# A minibinder on the helices of a periplasmic heavy metal sensor

The surface this binder covers is built from helices, with aromatic, methionine and leucine side chains lying among many arginines and a few acidic residues. It belongs to a periplasmic heavy metal sensor from Muribaculaceae, and the sequence here may be just one domain of that protein. All structures and changes in binding come from a computer model's assessment of predicted interfaces, and none is measured.

Target: MLAITATSIAGATDKGQRAKWFEEMRRYKSEYIAERLKLDDKQKAEFTPVYEQMDIEIGRLNHEMRQLERNIRKNGESVTETEYEKAAEAQFEMRAKEASIERTYFPKFKKILTPQQLYELKNAERDFNRNLMDKHRRIRGNKH

Starting binder: MSETARDIIDELVGKLMYEVIRYLADNPGDDLESVVRRFVKDEMADDNDEDFKDELTDRVVRSIREFLA

Computed backbone of the complex, before any changes:
Amino acid sequence: MLAITATSIAGATDKGQRAKWFEEMRRYKSEYIAERLKLDDKQKAEFTPVYEQMDIEIGRLNHEMRQLERNIRKNGESVTETEYEKAAEAQFEMRAKEASIERTYFPKFKKILTPQQLYELKNAERDFNRNLMDKHRRIRGNKH
Amino acid sequence: MSETARDIIDELVGKLMYEVIRYLADNPGDDLESVVRRFVKDEMADDNDEDFKDELTDRVVRSIREFLA
């Protein structure tokens, strides 16, 4: 079982280790949502990979924006007009692009979820965020 | 703080935890507290309450450390 201390996070990093942290978190989120929506086994098997794929796409979008912002921070006075414009465009477009990704996945969710479950999906996501710390079960920490 | 305000803060903390952990997976070597402070600044760009931002930063850092411990 991997235990990650504050020193590990702050000092030396294993790229594979941090990727495993997030993979555990993503899996935990998918399991939480499946339980909150009361998915049966068939729904869970079909929903989970589609939901995780959407999360990956949103993550890539956020990564691109964060890298543009990081470039601005690192290069200060050296940042070109074009770089500022590109970063500003990304900031302006972020919510719209994220919503577009979610809209692309909506028909796939509709084929798997009941209308009531589909309506509750956004509430399940908010519940996950609100309760993440309180339910600090980690997949690795709960393997007894 | 009211229960509604606590729920909103808890949701924000959880959202930032998830986003920061995702970011750190892609940026090994970046410092946890520095990343969280930056994400808080970005999230609260229109807010001038620096004490609140510091408190939020501290809470998200602690929450991530506890979650990963």

The binder has 69 residues and three helices, with helix 1 making most of the contacts. Each trial is compared with the parent sequence, the best design up to that point.

## Helix 3 and the face of helix 1

Trial 1. Does Phe67→Trp make this binder stickier to the target? Prediction: yes, stickier. In binder helix 3, Phe67 rests against the target's Met25 and His136. Tryptophan keeps Met25 and trades His136 for Tyr28 and Leu132, so its larger ring probably covers more of this hydrophobic patch. Elsewhere, binder Glu11 loses its salt bridge to target Arg130. The variant becomes the parent sequence.

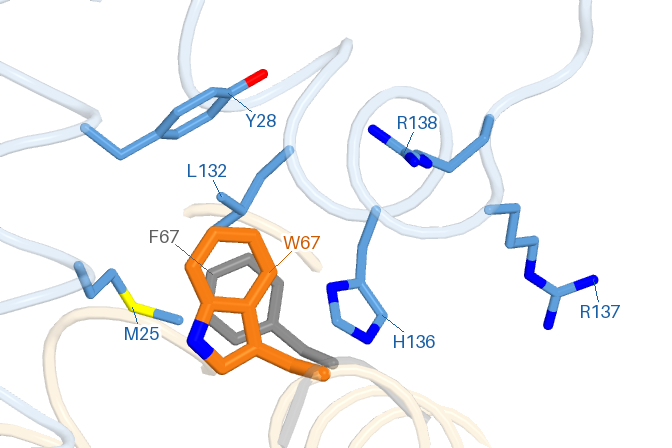
Phe67→Trp, with the old side chain in gray, the new one in orange, and target residues including Met25, Tyr28, Leu132 and His136 in blue. Throughout, dashed lines are the polar contacts of just the one model drawn; the text follows the consensus of the predictions, so the two can differ.

Trial 2. Does the variant with Asp10→Met, Glu19→Asp and Asp26→Ile retain less affinity than the parent sequence? Prediction: yes, far less. All three lie in helix 1. Met10 touches target Arg130 as the aspartate does, and Ile26 makes fuller contact with target His63. Asp19, one carbon shorter than glutamate, loses the salt bridge to target Arg66. That is a plausible cause, though the substitutions cannot be separated here.

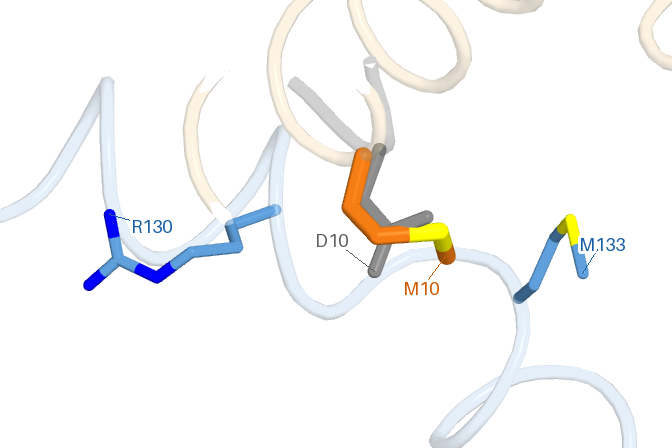
Asp10→Met beside target Arg130 and Met133.

Trial 3. Would Arg22→Lys be a step backward for this binder? Prediction: yes, binding worsens sharply. Arg22 of helix 1 lies against the target's Phe22 and Gly59, forming both a salt bridge and a backbone hydrogen bond with Asp55. Lysine keeps the salt bridge and the Phe22 contact but loses the other two. Charge alone is evidently insufficient, and arginine's broad, flat end may fit this surface better.

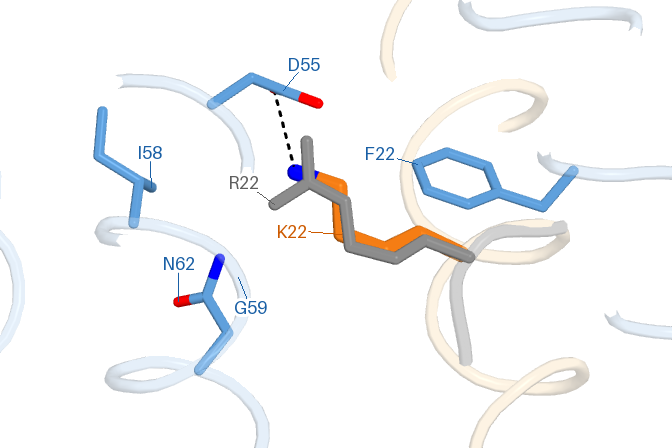
Arg22→Lys with target Phe22, Asp55 and Gly59.

## The flanks of the interface

Trial 4. Do Met17→Gln, Arg38→Tyr and Ser63→Asp make the binder stickier? Prediction: no, less sticky. Gln17 in helix 1 keeps the target's Leu132 and Met133 and adds Met25. In helix 2, Tyr38 removes a positive charge near target Arg73 and hydrogen-bonds to Arg66 and Glu69, while Asp63 in helix 3 pairs with target Arg137. These gains do not explain the result. Placing glutamine's polar amide among hydrophobic side chains may cost more than they return.

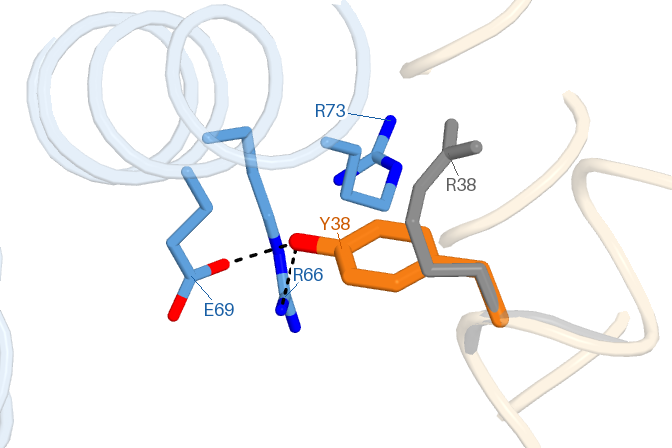
Arg38→Tyr near target Arg66, Glu69 and Arg73.

Trial 5. Does the Leu68→Pro variant retain less affinity than the parent sequence? Prediction: yes, it retains less. Both residues touch target Trp21, so the contacts offer no clear explanation. Proline lacks a backbone NH and may disturb the end of binder helix 3.

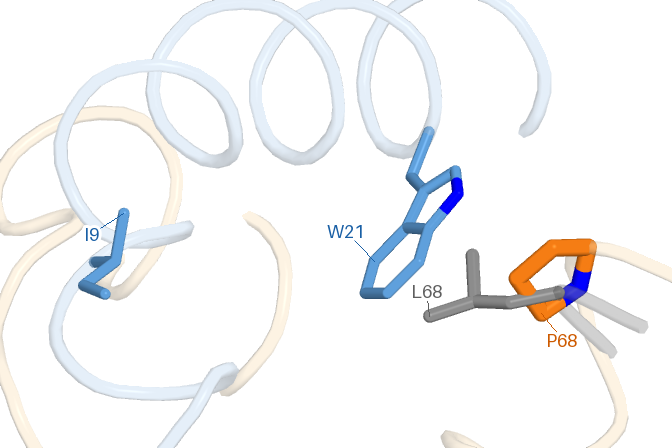
Leu68→Pro with target Ile9 and Trp21.

Trial 6. Would Asp7→Pro, Arg38→Leu and Glu66→Gln be a step backward? Prediction: yes, binding worsens. Pro7 only grazes target Arg130, which Asp7 lies against. Leu38 keeps the contact with target Arg73 without the charge repulsion, and binder residue 66 remains marginal to target His136. Binder Trp67 also loses target Tyr28. Proline within helix 1 is a reasonable suspect, but it is not tested alone.

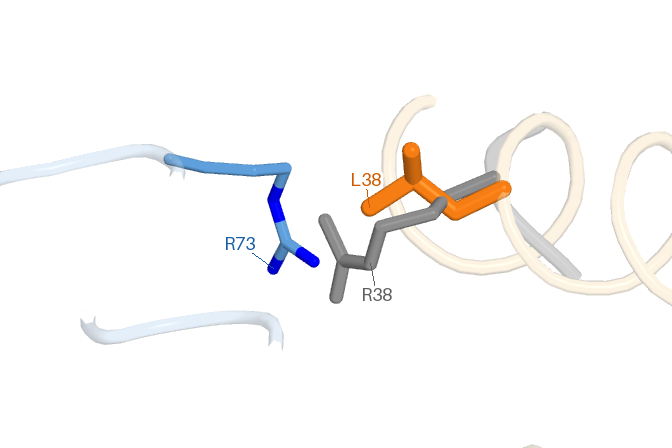
Arg38→Leu beside target Arg73.

## Along helix 1 and across to helix 3

Trial 7. Do Glu19→Tyr, Arg22→Tyr and Tyr23→Asp make the binder stickier? Prediction: no, much less sticky. In the parent sequence, these positions supply salt bridges to the target's Arg66 and Asp55 and packing against its Phe22, Gly59 and Arg66. None of the replacements holds a steady contact, and the binder shifts on the target. Removing several neighbouring anchors together probably unseats it.

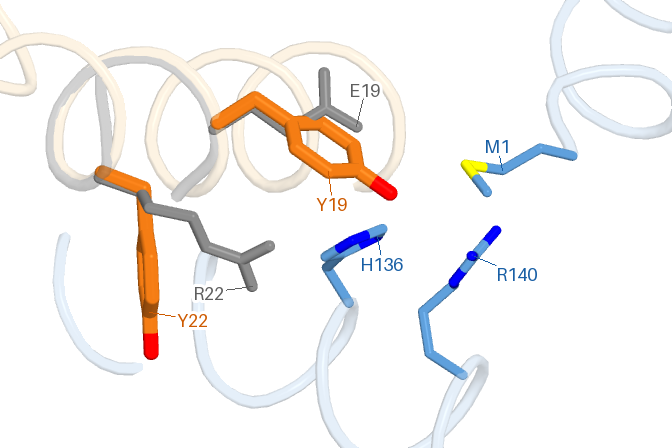
Arg22→Tyr and Glu19→Tyr, with the parent binder laid onto the variant's pose and target Met1, His136 and Arg140 drawn.

Trial 8. Does the variant with Glu11→Asp, Gly14→Tyr and Arg65→Asp retain less affinity? Prediction: yes, far less, and the model cannot place it reliably. In the parent sequence, Glu11 lies against the target's Arg126 and Arg130, Gly14 brushes its Asn129 and Leu132, and Arg65 has no lasting contact. A tyrosine may not fit where glycine lets helix 1 approach so closely, but without a trustworthy structure this remains a guess.

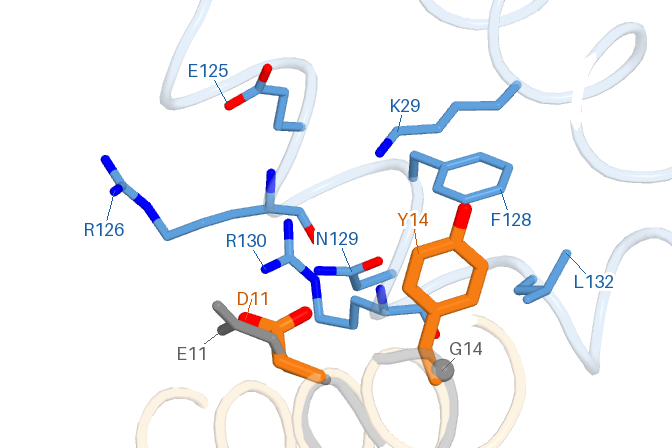
Gly14→Tyr and Glu11→Asp, with the variant laid onto the parent's pose near target Arg126, Asn129, Arg130 and Leu132.

Trial 9. Would Trp67→Leu be a step backward? Prediction: yes, binding worsens. Leucine gives up the target's Met25, Tyr28 and Leu132, instead touching His136 and hydrogen-bonding to it through the binder's backbone. Together with trial 1, this suggests that the patch rewards a large aromatic surface more than hydrophobicity alone.

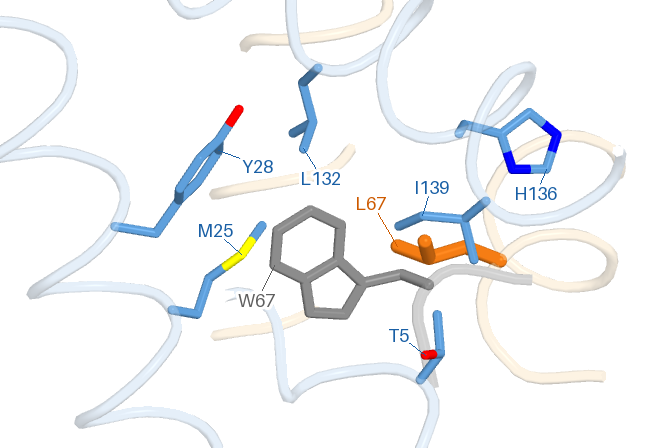
Trp67→Leu among target Met25, Tyr28, Leu132 and His136.

## Binder positions 11 and 18

Trial 10. Does Glu11→Ser make the binder stickier? Prediction: no, much less sticky. Glutamate extends from helix 1 to the target's Arg126 and Arg130, whereas serine only skims those residues and Asn129. It probably lacks both the reach and the negative charge to suit a pair of arginines.

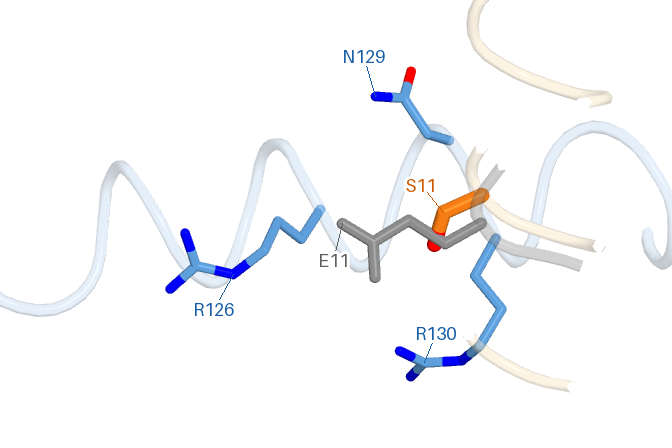
Glu11→Ser with target Arg126, Asn129 and Arg130.

Trial 11. Does the Tyr18→Phe variant retain less affinity than the parent sequence? Prediction: yes, far less. Binder Tyr18 nestles among the target's Phe22, Met25, Arg26, Lys29 and Phe128 and hydrogen-bonds to Asp55. Phenylalanine keeps most of that packing but loses Asp55 and Arg26. The residues differ only by a hydroxyl, which points to that hydrogen bond as an important anchor.

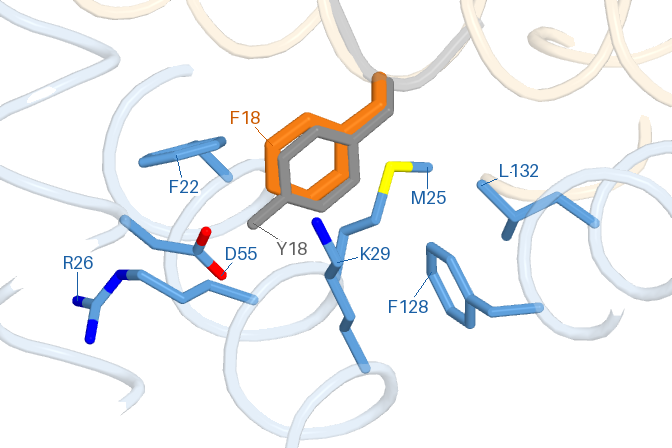
Tyr18→Phe among target Phe22, Met25, Arg26, Lys29, Asp55 and Phe128.

Trial 12. Would Glu11→Asn be a step backward? Prediction: yes, binding worsens. Asparagine leaves the target's Arg126 and Arg130 and hydrogen-bonds to Asn129. That new bond may be why the penalty is smaller than with serine, yet a short, neutral amide does not appear to replace glutamate.

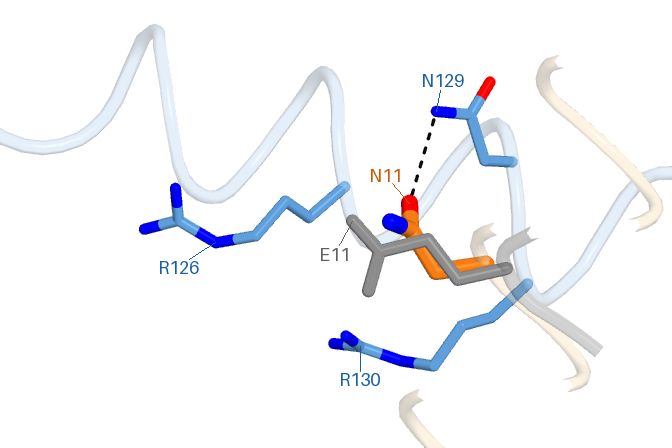
Glu11→Asn with target Arg126, Asn129 and Arg130.

Trial 13. Does Tyr18→His make the binder stickier? Prediction: no, much less sticky. Of tyrosine's partners on the target, histidine keeps only Met25 and Lys29. The binder shifts, and its Asp30 loses a salt bridge to target Arg70. Histidine can form hydrogen bonds, but it is probably too short to fill this site and reach target Asp55.

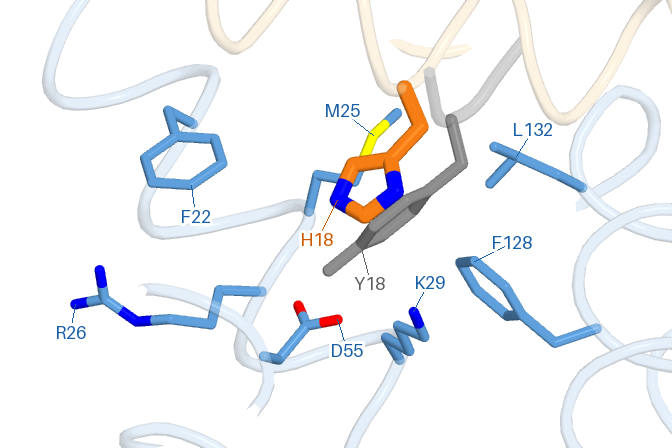
Tyr18→His with target Phe22, Met25, Lys29, Asp55 and Phe128.

## Helix 1 and its neighbours

Trial 14. Does the variant with Asp7→Glu, Arg22→Phe and Asp26→Ile retain less affinity than the parent sequence? Prediction: no, it holds more. Glu7 keeps the contact with target Arg130. Binder Phe22 gives up arginine's bonds to Asp55 but spreads over the target's Phe22, Ile56, Gly59 and Arg60. Ile26 settles against target His63, and binder Tyr23 gains His63 and a hydrogen bond to Gln67.

Broader packing plausibly outweighs the lost salt bridge, though no single substitution can take the credit. Ile26 also appears in trial 2, so it guarantees nothing, and the aromatic Tyr22 of trial 7 comes with different neighbours. All three substitutions pass into the new parent sequence.

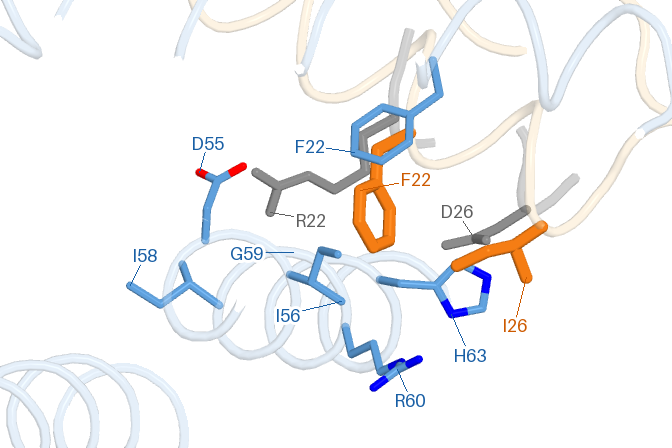
Arg22→Phe and Asp26→Ile with target Phe22, Asp55, Ile56, Gly59, Arg60 and His63.

Trial 15. Would Glu11→Arg be a step backward? Prediction: yes, binding worsens sharply. In this parent sequence, Glu11 touches target Arg126 and forms a salt bridge with Arg130. Arginine puts a positive charge beside Arg130 instead, probably turning attraction into repulsion. Further along helix 1, binder Tyr23 loses target Gln67.

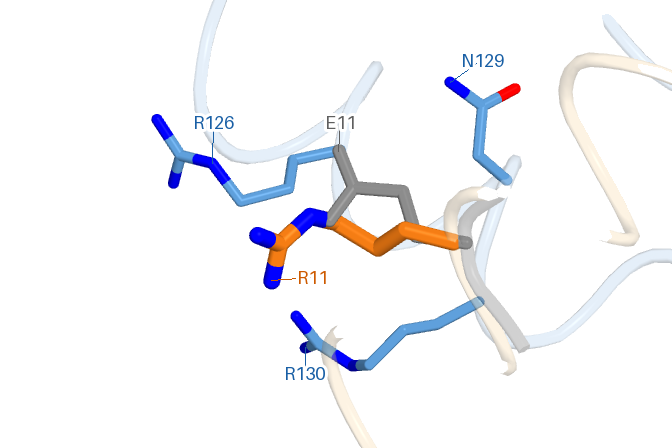
Glu11→Arg with target Arg126, Asn129 and Arg130.

Trial 16. Does Glu19→Asn make the binder stickier? Prediction: no, much less sticky. The salt bridge to target Arg66 disappears, Asn19 finds no steady partner, and the binder adopts a different pose. This substitution stands alone, suggesting that Glu19 helps fix the binder's orientation and strengthening the suspicion raised in trials 2 and 7.

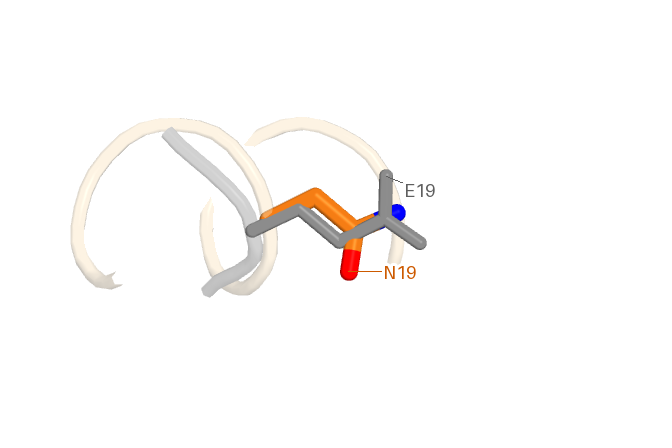
Glu19→Asn, with the parent binder laid onto the variant's pose.

Trial 17. Does the Ile26→Leu variant retain less affinity than the parent sequence? Prediction: no, it retains about the same. Both side chains lie against target His63 from the end of helix 1, so the position of the branch seems to matter little. The parent sequence keeps isoleucine.

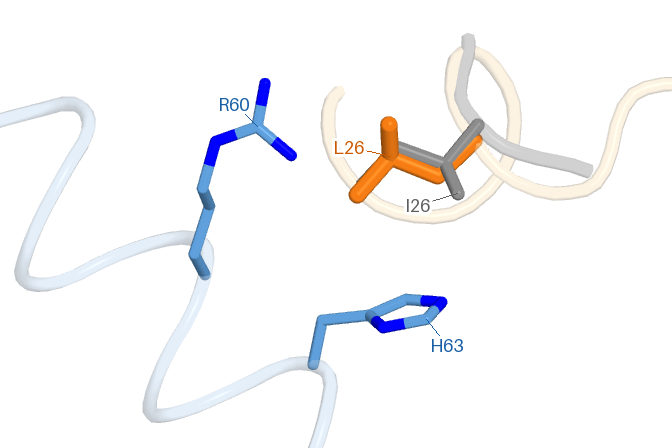
Ile26→Leu beside target Arg60 and His63.

Trial 18. Would Asp42→Glu, Leu68→Ala and Ala69→Leu be a step backward? Prediction: yes, binding worsens. Glu42 in helix 2 keeps the salt bridges to the target's Arg66 and Arg73 and moves clear of its like-charged Glu69. Ala68 still touches target Trp21, while the terminal Leu69 only brushes target Arg140. The contacts leave the cause unclear, although alanine offers Trp21 less surface than leucine does.

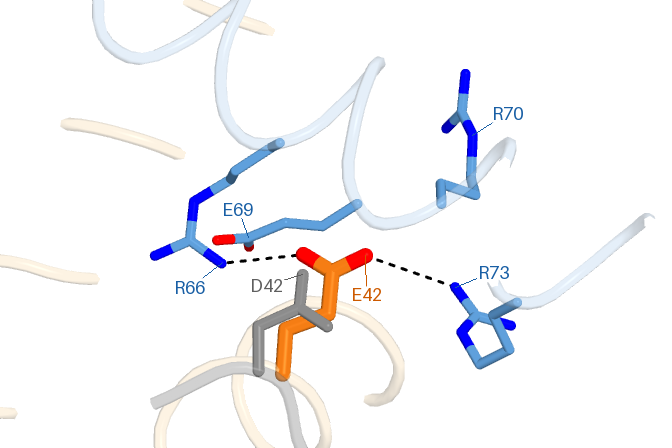
Asp42→Glu with target Arg66, Glu69, Arg70 and Arg73.

Trial 19. Do Glu19→Val, Phe22→Asn and Tyr23→Phe make the binder stickier? Prediction: no, less sticky. The binder takes a different pose in which none of these residues holds the target steadily. Gone are the salt bridge to target Arg66, the ring packing around target Ile56 and Gly59, and the hydrogen bond to target Gln67. Losing Glu19 could be enough, given trial 16, but each share is unknown.

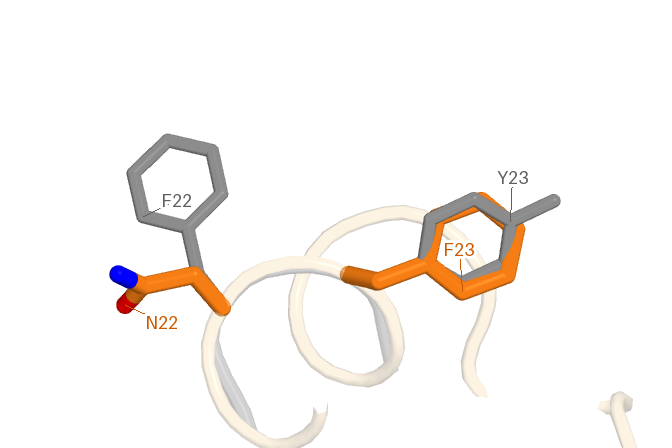
Phe22→Asn and Tyr23→Phe, with the parent binder laid onto the variant's pose.

## The whole interface

The best design is the variant from trial 14, carrying Asp7→Glu, Arg22→Phe, Asp26→Ile and Phe67→Trp. It is predicted to bind far better than the starting design, and the model is confident in its interface.

Final binder: MSETAREIIDELVGKLMYEVIFYLAINPGDDLESVVRRFVKDEMADDNDEDFKDELTDRVVRSIREWLA

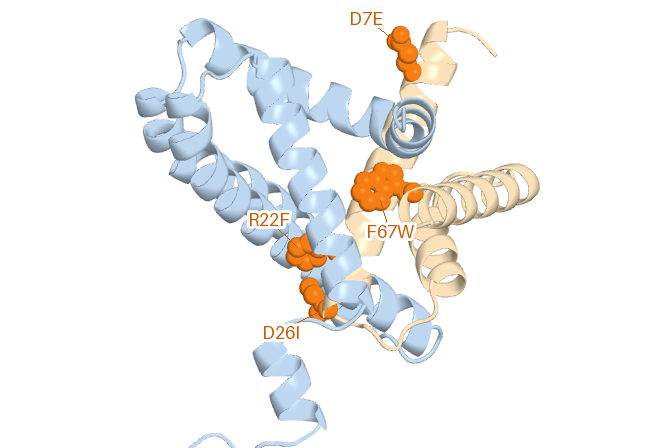
The final complex, with the target in pale blue, the binder in pale orange, and side chains that differ from the start as orange spheres.

What does this target want from a binder? The predictions favor tyrosine at binder position 18, with its ring enclosed by target side chains and its hydroxyl bonded to target Asp55. They favor glutamates at 11 and 19, long and negative enough to meet the target's Arg130 and Arg66, and tryptophan at 67, covering its Met25, Tyr28 and Leu132. Phenylalanine at 22 and a branched hydrophobic residue at 26 are favored as part of a combination, alongside Tyr23 and its hydrogen bond to target Gln67.

The predictions disfavor shortening, neutralizing or reversing the charge of those glutamates, removing the hydroxyl at 18, putting a smaller side chain at 67, and placing lysine at 22 or proline at 68. More tentatively, since the evidence comes from combined substitutions, they favor keeping binder position 14 small, position 17 hydrophobic and helix 1 free of proline.